Design review of a minibinder against a PilZ domain protein

The starting design is a 94-residue minibinder that lays its first helix and first strand against a PilZ domain-containing protein from Gammaproteobacteria. All structures and binding outcomes here are computed predictions, not laboratory measurements.

Starting design: DALEKAVKLVKKILKAIVKELNEDDDDDTFIFYIEGDDDEFKIIVYFDKDDDEYTVKIIFLYDKDDKKIFKKFKKKLKKYAKELGGKIEVEKED

Target: MYPEQKVENRYFPRIRLSMKVDLIRRGQNIGSAVTQDLSLGGMALELEKPNLIPNDIVLLEVWIHGVVQTLRGFVIYTVKNKSGIMLIGMSKEATRAYFNFLRDMNIPLRMVLDKASH

Backbone model:
């Protein structure tokens, strides 16, 4: 069974959008990646180098409307230069910025945001 | 089994979170989403650490078997949350 064929965090629609992501681990920039797709719950990354280890937490710096937002990701898998990332939360500000950004990309967020905010 | 896969994944994520919190800052909030195979269930897991107390909150957005998966999931994670020194709260989508 291939990692990309396993069901992961796909409750949210995924959009194909290429964004540069800087990868931070233990306070150090360990390289960059480009998103292949993203959703409220995760990202598929094409890594500059295969430096993400499954089951680790990595910080993801993304630029949203000219402001860097720091997201936290759990590495589900890494195969060659591709990684599946589950987003595991961020500050309330980063969460709102990321969710609003995806909403502006026409992702239907209404029902899930209501459940998550309660 | 989709339930067992989801429980294992939640435990892996919670272990990683606890490890991260033990290395530096204590208080934090983590939120993640899990979907069961073939749309059997959809959940949001909310982890909160406040002072020395961990709280795991599980919100079921969808449960194919009319609350049966929810009940099994709750039982399997309740013991684990207590081992972390916390408590678990589980809610269902109405």
């Amino acid at each position: 069974m291939y990692p990309e064929q396993k069901v992961e965090n796909r409750y949210f629609p995924r959009i194909r959008l290429s964004m540069k992501v800087d990868l931070i681990r233990r306070g150090q920039n360990i390289g960059s990646a480009v998103t292949q797709d993203l959703s409220l719950g995760g990202m598929a990354l094409e890594l500059e180098k295969p430096n993400l280890i499954p089951n680790d937490i990595v910080l993801l710096e993304v630029w949203i409307h000219g402001v860097v937002q720091t997201l936290r990701g759990f590495v589900i898998y890494t195969v060659k230069n591709k990684s599946g990332i589950m987003l595991i939360g961020m500050s309330k500000e980063a969460t709102r910025a990321y969710f609003n950004f995806l909403r502006d990309m026409n992702i239907p967020l209404r029902m899930v945001l209501d459940k998550a905010s309660h | 089994d989709a339930l067992e896969k989801a429980v294992k994944l939640v435990k892996k994520i919670l272990k990683a979170i606890v490890k991260e919190l033990n290395e530096d800052d204590d208080d934090d909030t983590f939120i993640f989403y899990i979907e069961g195979d073939d749309d059997e269930f959809k959940i949001i897991v909310y982890f909160d650490k406040d002072d020395d107390e961990y709280t795991v909150k599980i919100i079921f957005l969808y449960d194919k078997d009319d609350k049966k998966i929810f009940k099994k999931f709750k039982k399997k994670l309740k013991k684990y949350a207590k081992e972390l020194g916390g408590k678990i709260e589980v809610e269902k989508e109405d």

Along the binder's helix, L9, I13 and A16 cover a hydrophobic patch formed by target I57, F74 and M86, while binder K19 and E23 lie near target R26. On the strand, binder D28 forms a salt bridge with target R72, and F30 and F32 rest against target I88. The backbone of binder I31 hydrogen-bonds to that of target I88 and G89. Farther along, binder Y33 and E35 meet the target loop carrying Y11 and F12. Each trial mutates the parent, meaning the best binder so far.

Trial 1 combines K12R in the first helix with E40A in a loop, and comes out ahead in the prediction. The lysine only grazes target N55 and F74. Arginine lies against F74 and hydrogen-bonds to target N55 and the backbone of I76, a setting that suits its flat, donor-rich guanidinium group. Binder position 40 makes no lasting contact either way, so K12R is the likelier cause, though this trial does not separate them. Both mutations are kept.

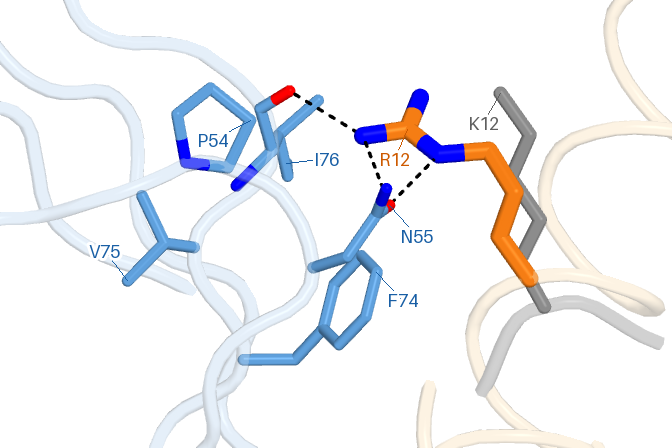
K12R beside target N55, F74 and I76, with the old side chain gray, the new one orange and target residues blue. Here and below, any dashes link polar atoms that lie close in one sampled model; the text goes by what most predictions agree on, which may be fewer bonds.

Trial 2 makes R12E and I13A, and is predicted to bind far worse. No reliable bound arrangement emerges. Glutamate cannot donate the hydrogen bonds that arginine makes, and alanine offers target F74 and M86 much less surface than isoleucine. Either loss could be responsible, and the parent stands.

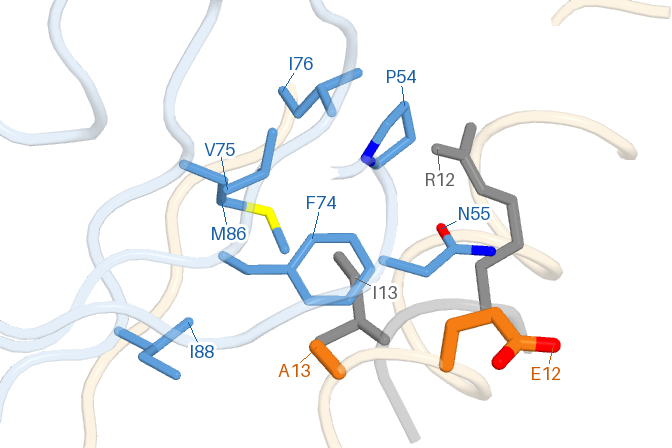
R12E and I13A with target N55, F74, I76 and M86.

In trial 3, A16E and D28P are strongly disfavored by the calculation, which again cannot place the binder with confidence. In the parent, A16 sits against target I57 and F74, where a larger, charged group would probably fit poorly. Proline at binder position 28 gives up the charge that pairs with target R72 and may distort the strand. Neither mutation is retained.

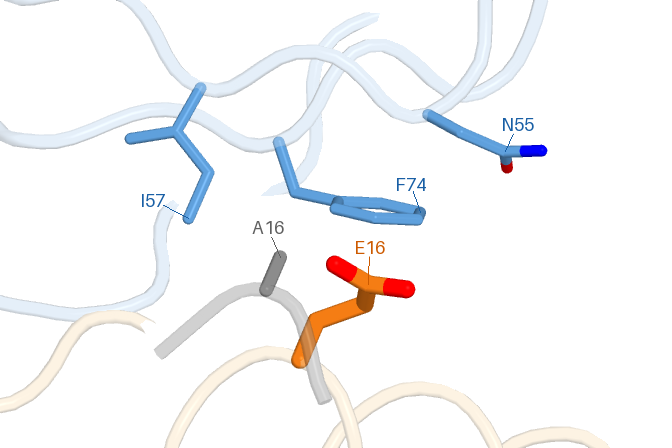
A16E near target N55, I57 and F74.

Trial 4, I13V alone, is predicted to bind better. Valine touches target F74 and M86 just as isoleucine does, so the contacts do not explain the gain. A side chain shorter by one carbon may let the helix settle more comfortably while keeping the patch covered. V13 joins the parent.

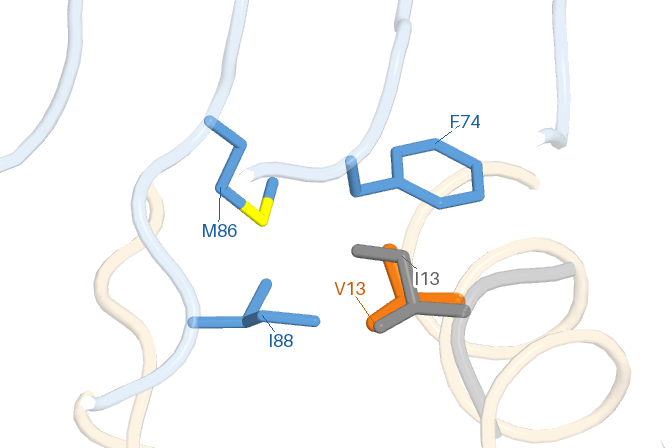
I13V with target F74, M86 and I88.

Trial 5 introduces F30V and comes out behind in the prediction. Phenylalanine spans target R72 and I88, whereas valine reaches only I88. Backbone hydrogen bonds from binder T29 to target R72 and from binder I31 to target I88 also disappear, as does the packing of binder E35 against target F12. The large ring seems to help seat the whole strand, and it stays.

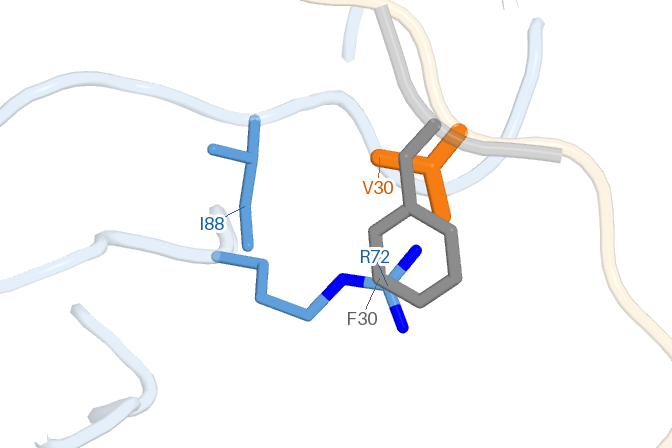
F30V alongside target R72 and I88.

Trial 6 pairs E35A with D94N and is favored by the calculation. The glutamate touches target F12 and hydrogen-bonds to the backbone of Y11 and F12. Alanine instead nestles against target R10 and Y11, and binder Y33 and I44 also gain contact with Y11. Closer nonpolar packing may be worth more here than hydrogen bonds from a carboxylate that must shed water to make them. Binder position 94 has no persistent contact before or after, but its contribution is not tested separately. Both mutations carry forward.

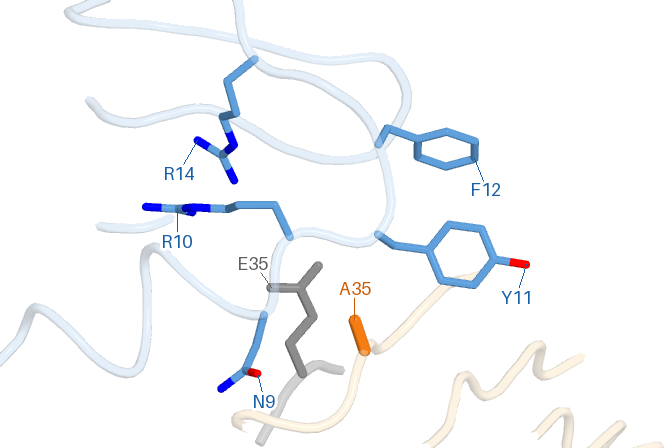
E35A at the target loop containing R10, Y11 and F12.

With F30Q and I31T, trial 7 falls far behind in the prediction. Glutamine hydrogen-bonds to target R72 but loses the ring's packing, and threonine only brushes target I88 and G89, without the backbone pairing. The binder shifts, losing the links from its D28 and T29 to target R72 and from its F32 to target M86. New contacts, including a salt bridge from binder D37 to target R14, evidently do not compensate. The pair is dropped.

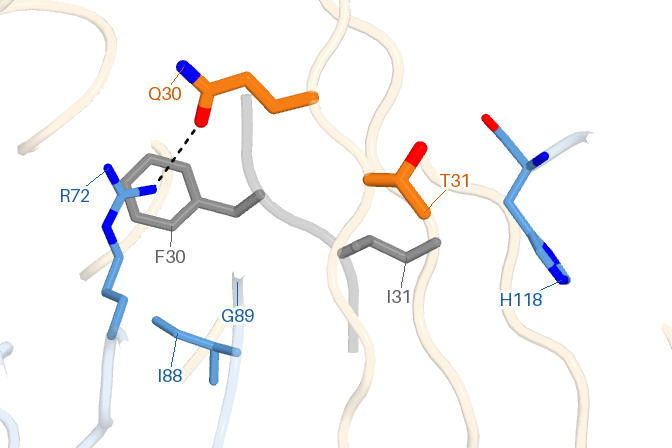
F30Q and I31T with target R72, I88 and G89.

Trial 8 tests L9V with I31S and is predicted to bind worse. Binder position 9 leaves target M86 for target V7, and binder I44 loses target Y11. Serine preserves the backbone hydrogen bonds to target I88 and G89. The cost could come from thinner coverage of M86 or from serine's weaker preference for a strand. The parent keeps L9 and I31.

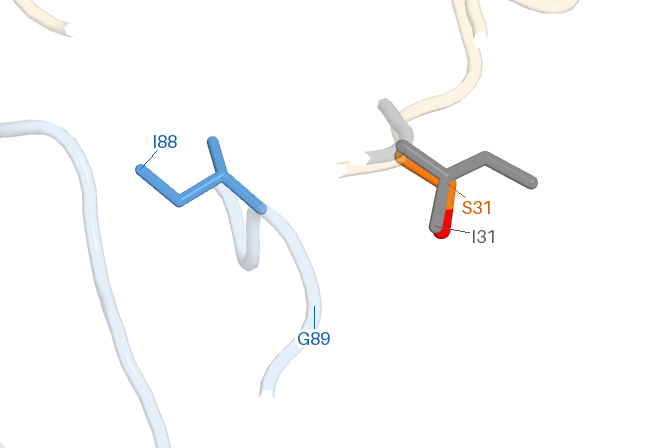
I31S next to target I88 and G89.

Trial 9, I31F with D38S, is disfavored by the calculation. Phenylalanine keeps the backbone pairing and adds packing against target G89, while binder position 38 remains without a stable contact. The binder moves, however: its I44 trades target Y11 for K115, and its E20 and E93 form salt bridges with target R25 and K115, respectively. Added contacts need not mean a better fit, and neither mutation is adopted.

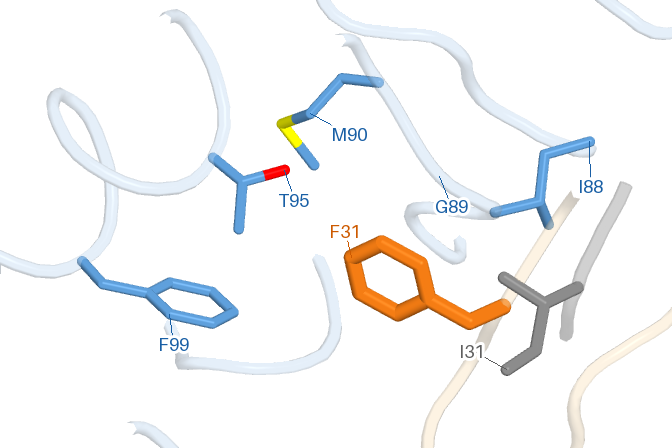
I31F among target I88, G89, M90, T95 and F99.

Trial 10 places I69F in the binder's second helix and comes out behind in the prediction. Neither side chain engages the target consistently, so the interface offers no explanation. The bulkier ring might disturb the binder's own packing. I69 remains.

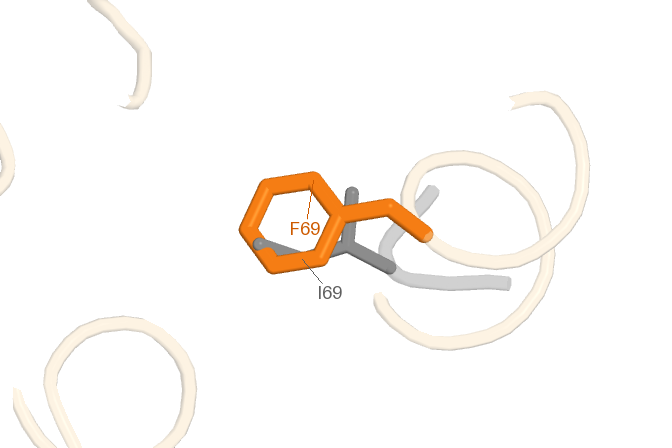
I69F, with no target residue near enough to draw.

Trial 11 makes the loop mutation D38G and is predicted to bind worse. Neither residue holds a target contact, yet the binder repositions, separating its V13 from target M86 and breaking the hydrogen bond between its T29 and target R72. Glycine may loosen a loop that helps position the first strand. The parent retains D38.

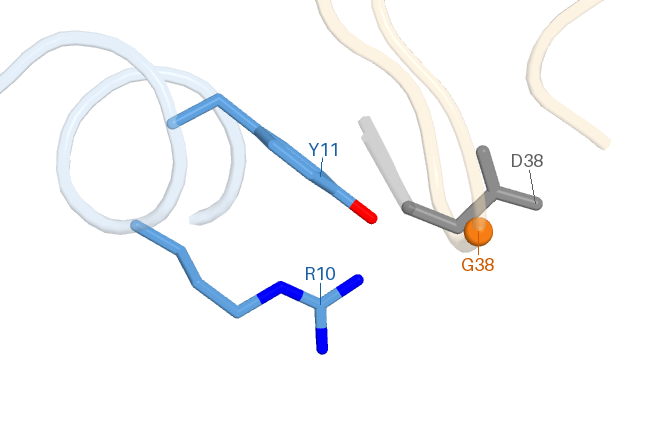
D38G near target R10 and Y11, with the old binder overlaid on the new pose.

In trial 12, R12K restores the starting lysine and is disfavored by the calculation. The hydrogen bonds to target N55 and I76 vanish and contact with F74 becomes marginal, although binder E20 gains a salt bridge with target R25. This isolates position 12. Because both residues are positive, arginine's advantage probably lies in its shape and hydrogen bonding, and it is kept.

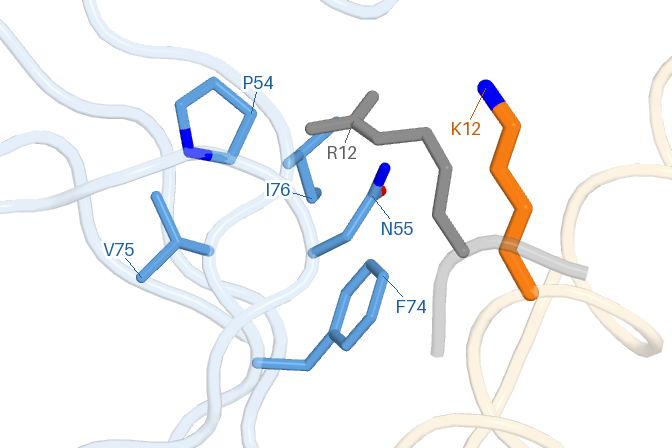
R12K with target N55, F74 and I76.

Trial 13 brings together R12Q and F32L, and is predicted to bind far worse. There is no dependable pose from which to read new contacts. Glutamine has less reach than arginine toward target N55 and I76, and leucine may not fill the space that binder F32 occupies against target M86 and I88. Their effects cannot be separated, and both are discarded.

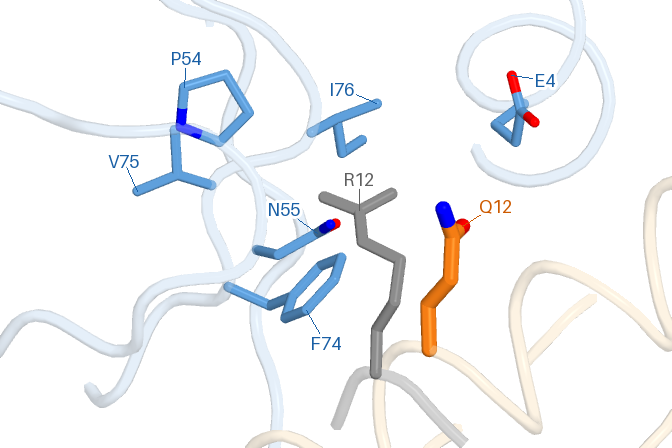
R12Q near target E4, N55, F74 and I76.

Trial 14, R12S with Y33L, comes out far behind in the prediction. Serine makes only glancing contact with target F74, while leucine keeps target F12 but exchanges Y11 for L40. The binder shifts, and although its I17 reaches target I88, its strand loses hydrogen bonds to target R72 and G89 and its A35 leaves target Y11. Weakening helix and strand together plausibly unseats it. The parent is unchanged.

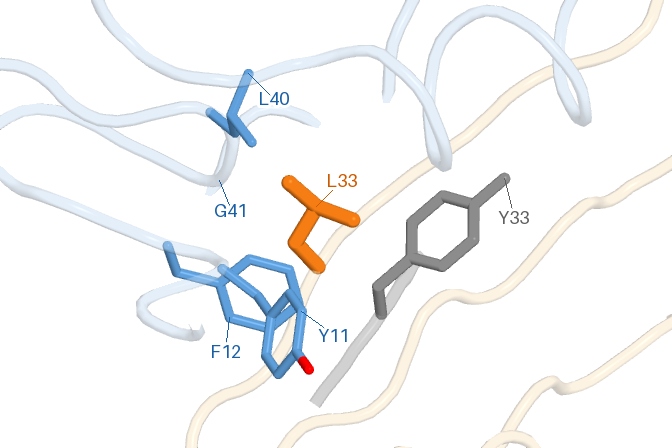
Y33L with target Y11, F12 and L40.

Trial 15 substitutes R12I and Y33H, which the calculation strongly disfavors. Isoleucine still touches target N55 and F74, histidine still touches target Y11 and F12, and binder E20 gains a salt bridge with target R25. The visible loss is arginine's hydrogen bonding, suggesting that packing alone is insufficient there, though the smaller ring at binder position 33 may share the cost. Neither goes forward.

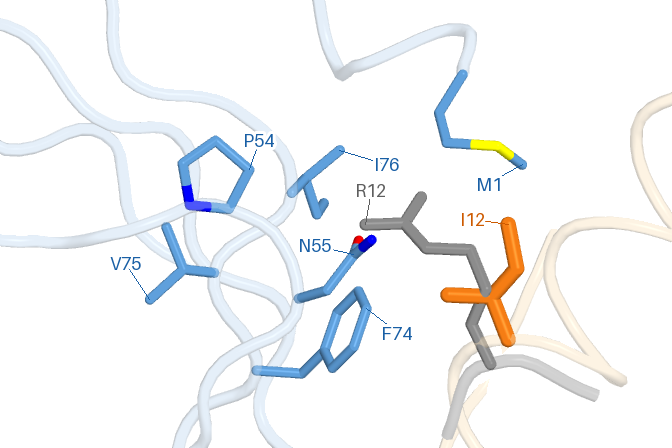
R12I beside target N55, F74 and I76.

Trial 16, I31M, comes out about level with the parent in the prediction. Methionine preserves the hydrogen bonds to target I88 and G89. These belong to the backbone, which may explain why another nonpolar side chain of similar size is tolerated. I31 stays.

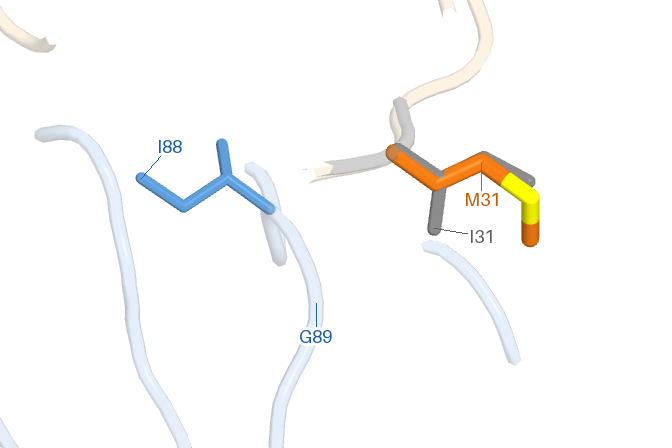
I31M alongside target I88 and G89.

Trial 17 combines E20D and D39R, and is predicted to bind far worse. Aspartate touches target I57 as glutamate does, and binder position 39 has no regular target partner in either form. Even so, the binder moves, its V13 and I34 losing target M86 and its Y33 losing target Y11. Contacts at the mutated sites do not account for this, though reversing a charge could alter the loop. Both mutations are rejected.

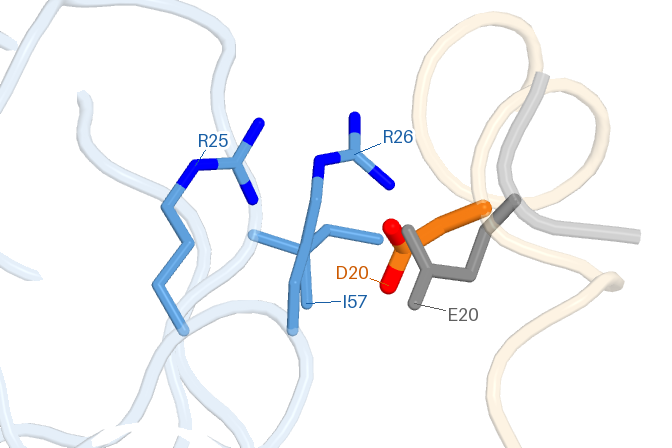
E20D with target R25, R26 and I57.

The best design overall is the one from trial 6, carrying K12R, I13V, E35A, E40A and D94N. It is predicted to bind far better than the start, and its interface is modelled with confidence.

Final design: DALEKAVKLVKRVLKAIVKELNEDDDDDTFIFYIAGDDDAFKIIVYFDKDDDEYTVKIIFLYDKDDKKIFKKFKKKLKKYAKELGGKIEVEKEN

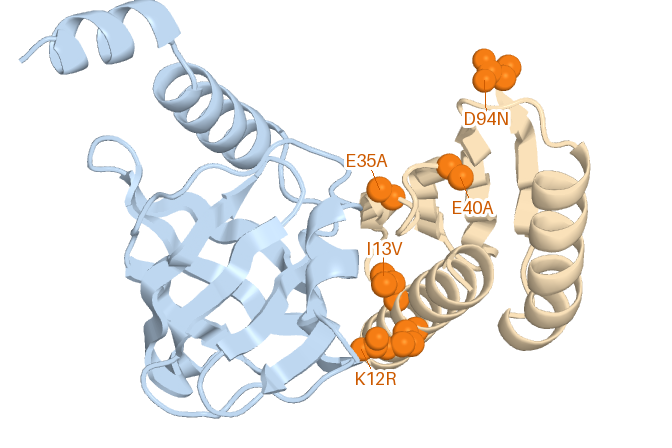
The final complex, with the target pale blue, the binder pale orange and side chains that differ from the start as orange spheres.

The predictions favor a binder whose helix covers target I57, F74 and M86 with modest nonpolar side chains: leucine at 9, valine at 13 and alanine at 16. At the edge of that patch they favor arginine at binder position 12, lying against target F74 and hydrogen-bonding to N55 and I76. Even lysine falls short there.

Along the binder's strand, the favored arrangement has aspartate at 28 facing target R72, phenylalanines at 30 and 32 around target I88, and isoleucine or methionine at 31 with its backbone paired to target I88 and G89. Binder Y33 and a small A35, joined by I44, cover the loop around target Y11. The preferences at binder positions 12, 13 and 30, and the tolerance of methionine at 31, rest on single mutations. The others are inferred from contacts and paired changes.

The calculations argue against shrinking binder F30 and, less directly, against acidic residues at 12 or 16, polar ones at 30 and 31, and smaller replacements at 32 and 33. They also advise care at binder positions 38, 39 and 69, where designs with mutations lose predicted binding even though those residues hold no lasting contact with the target.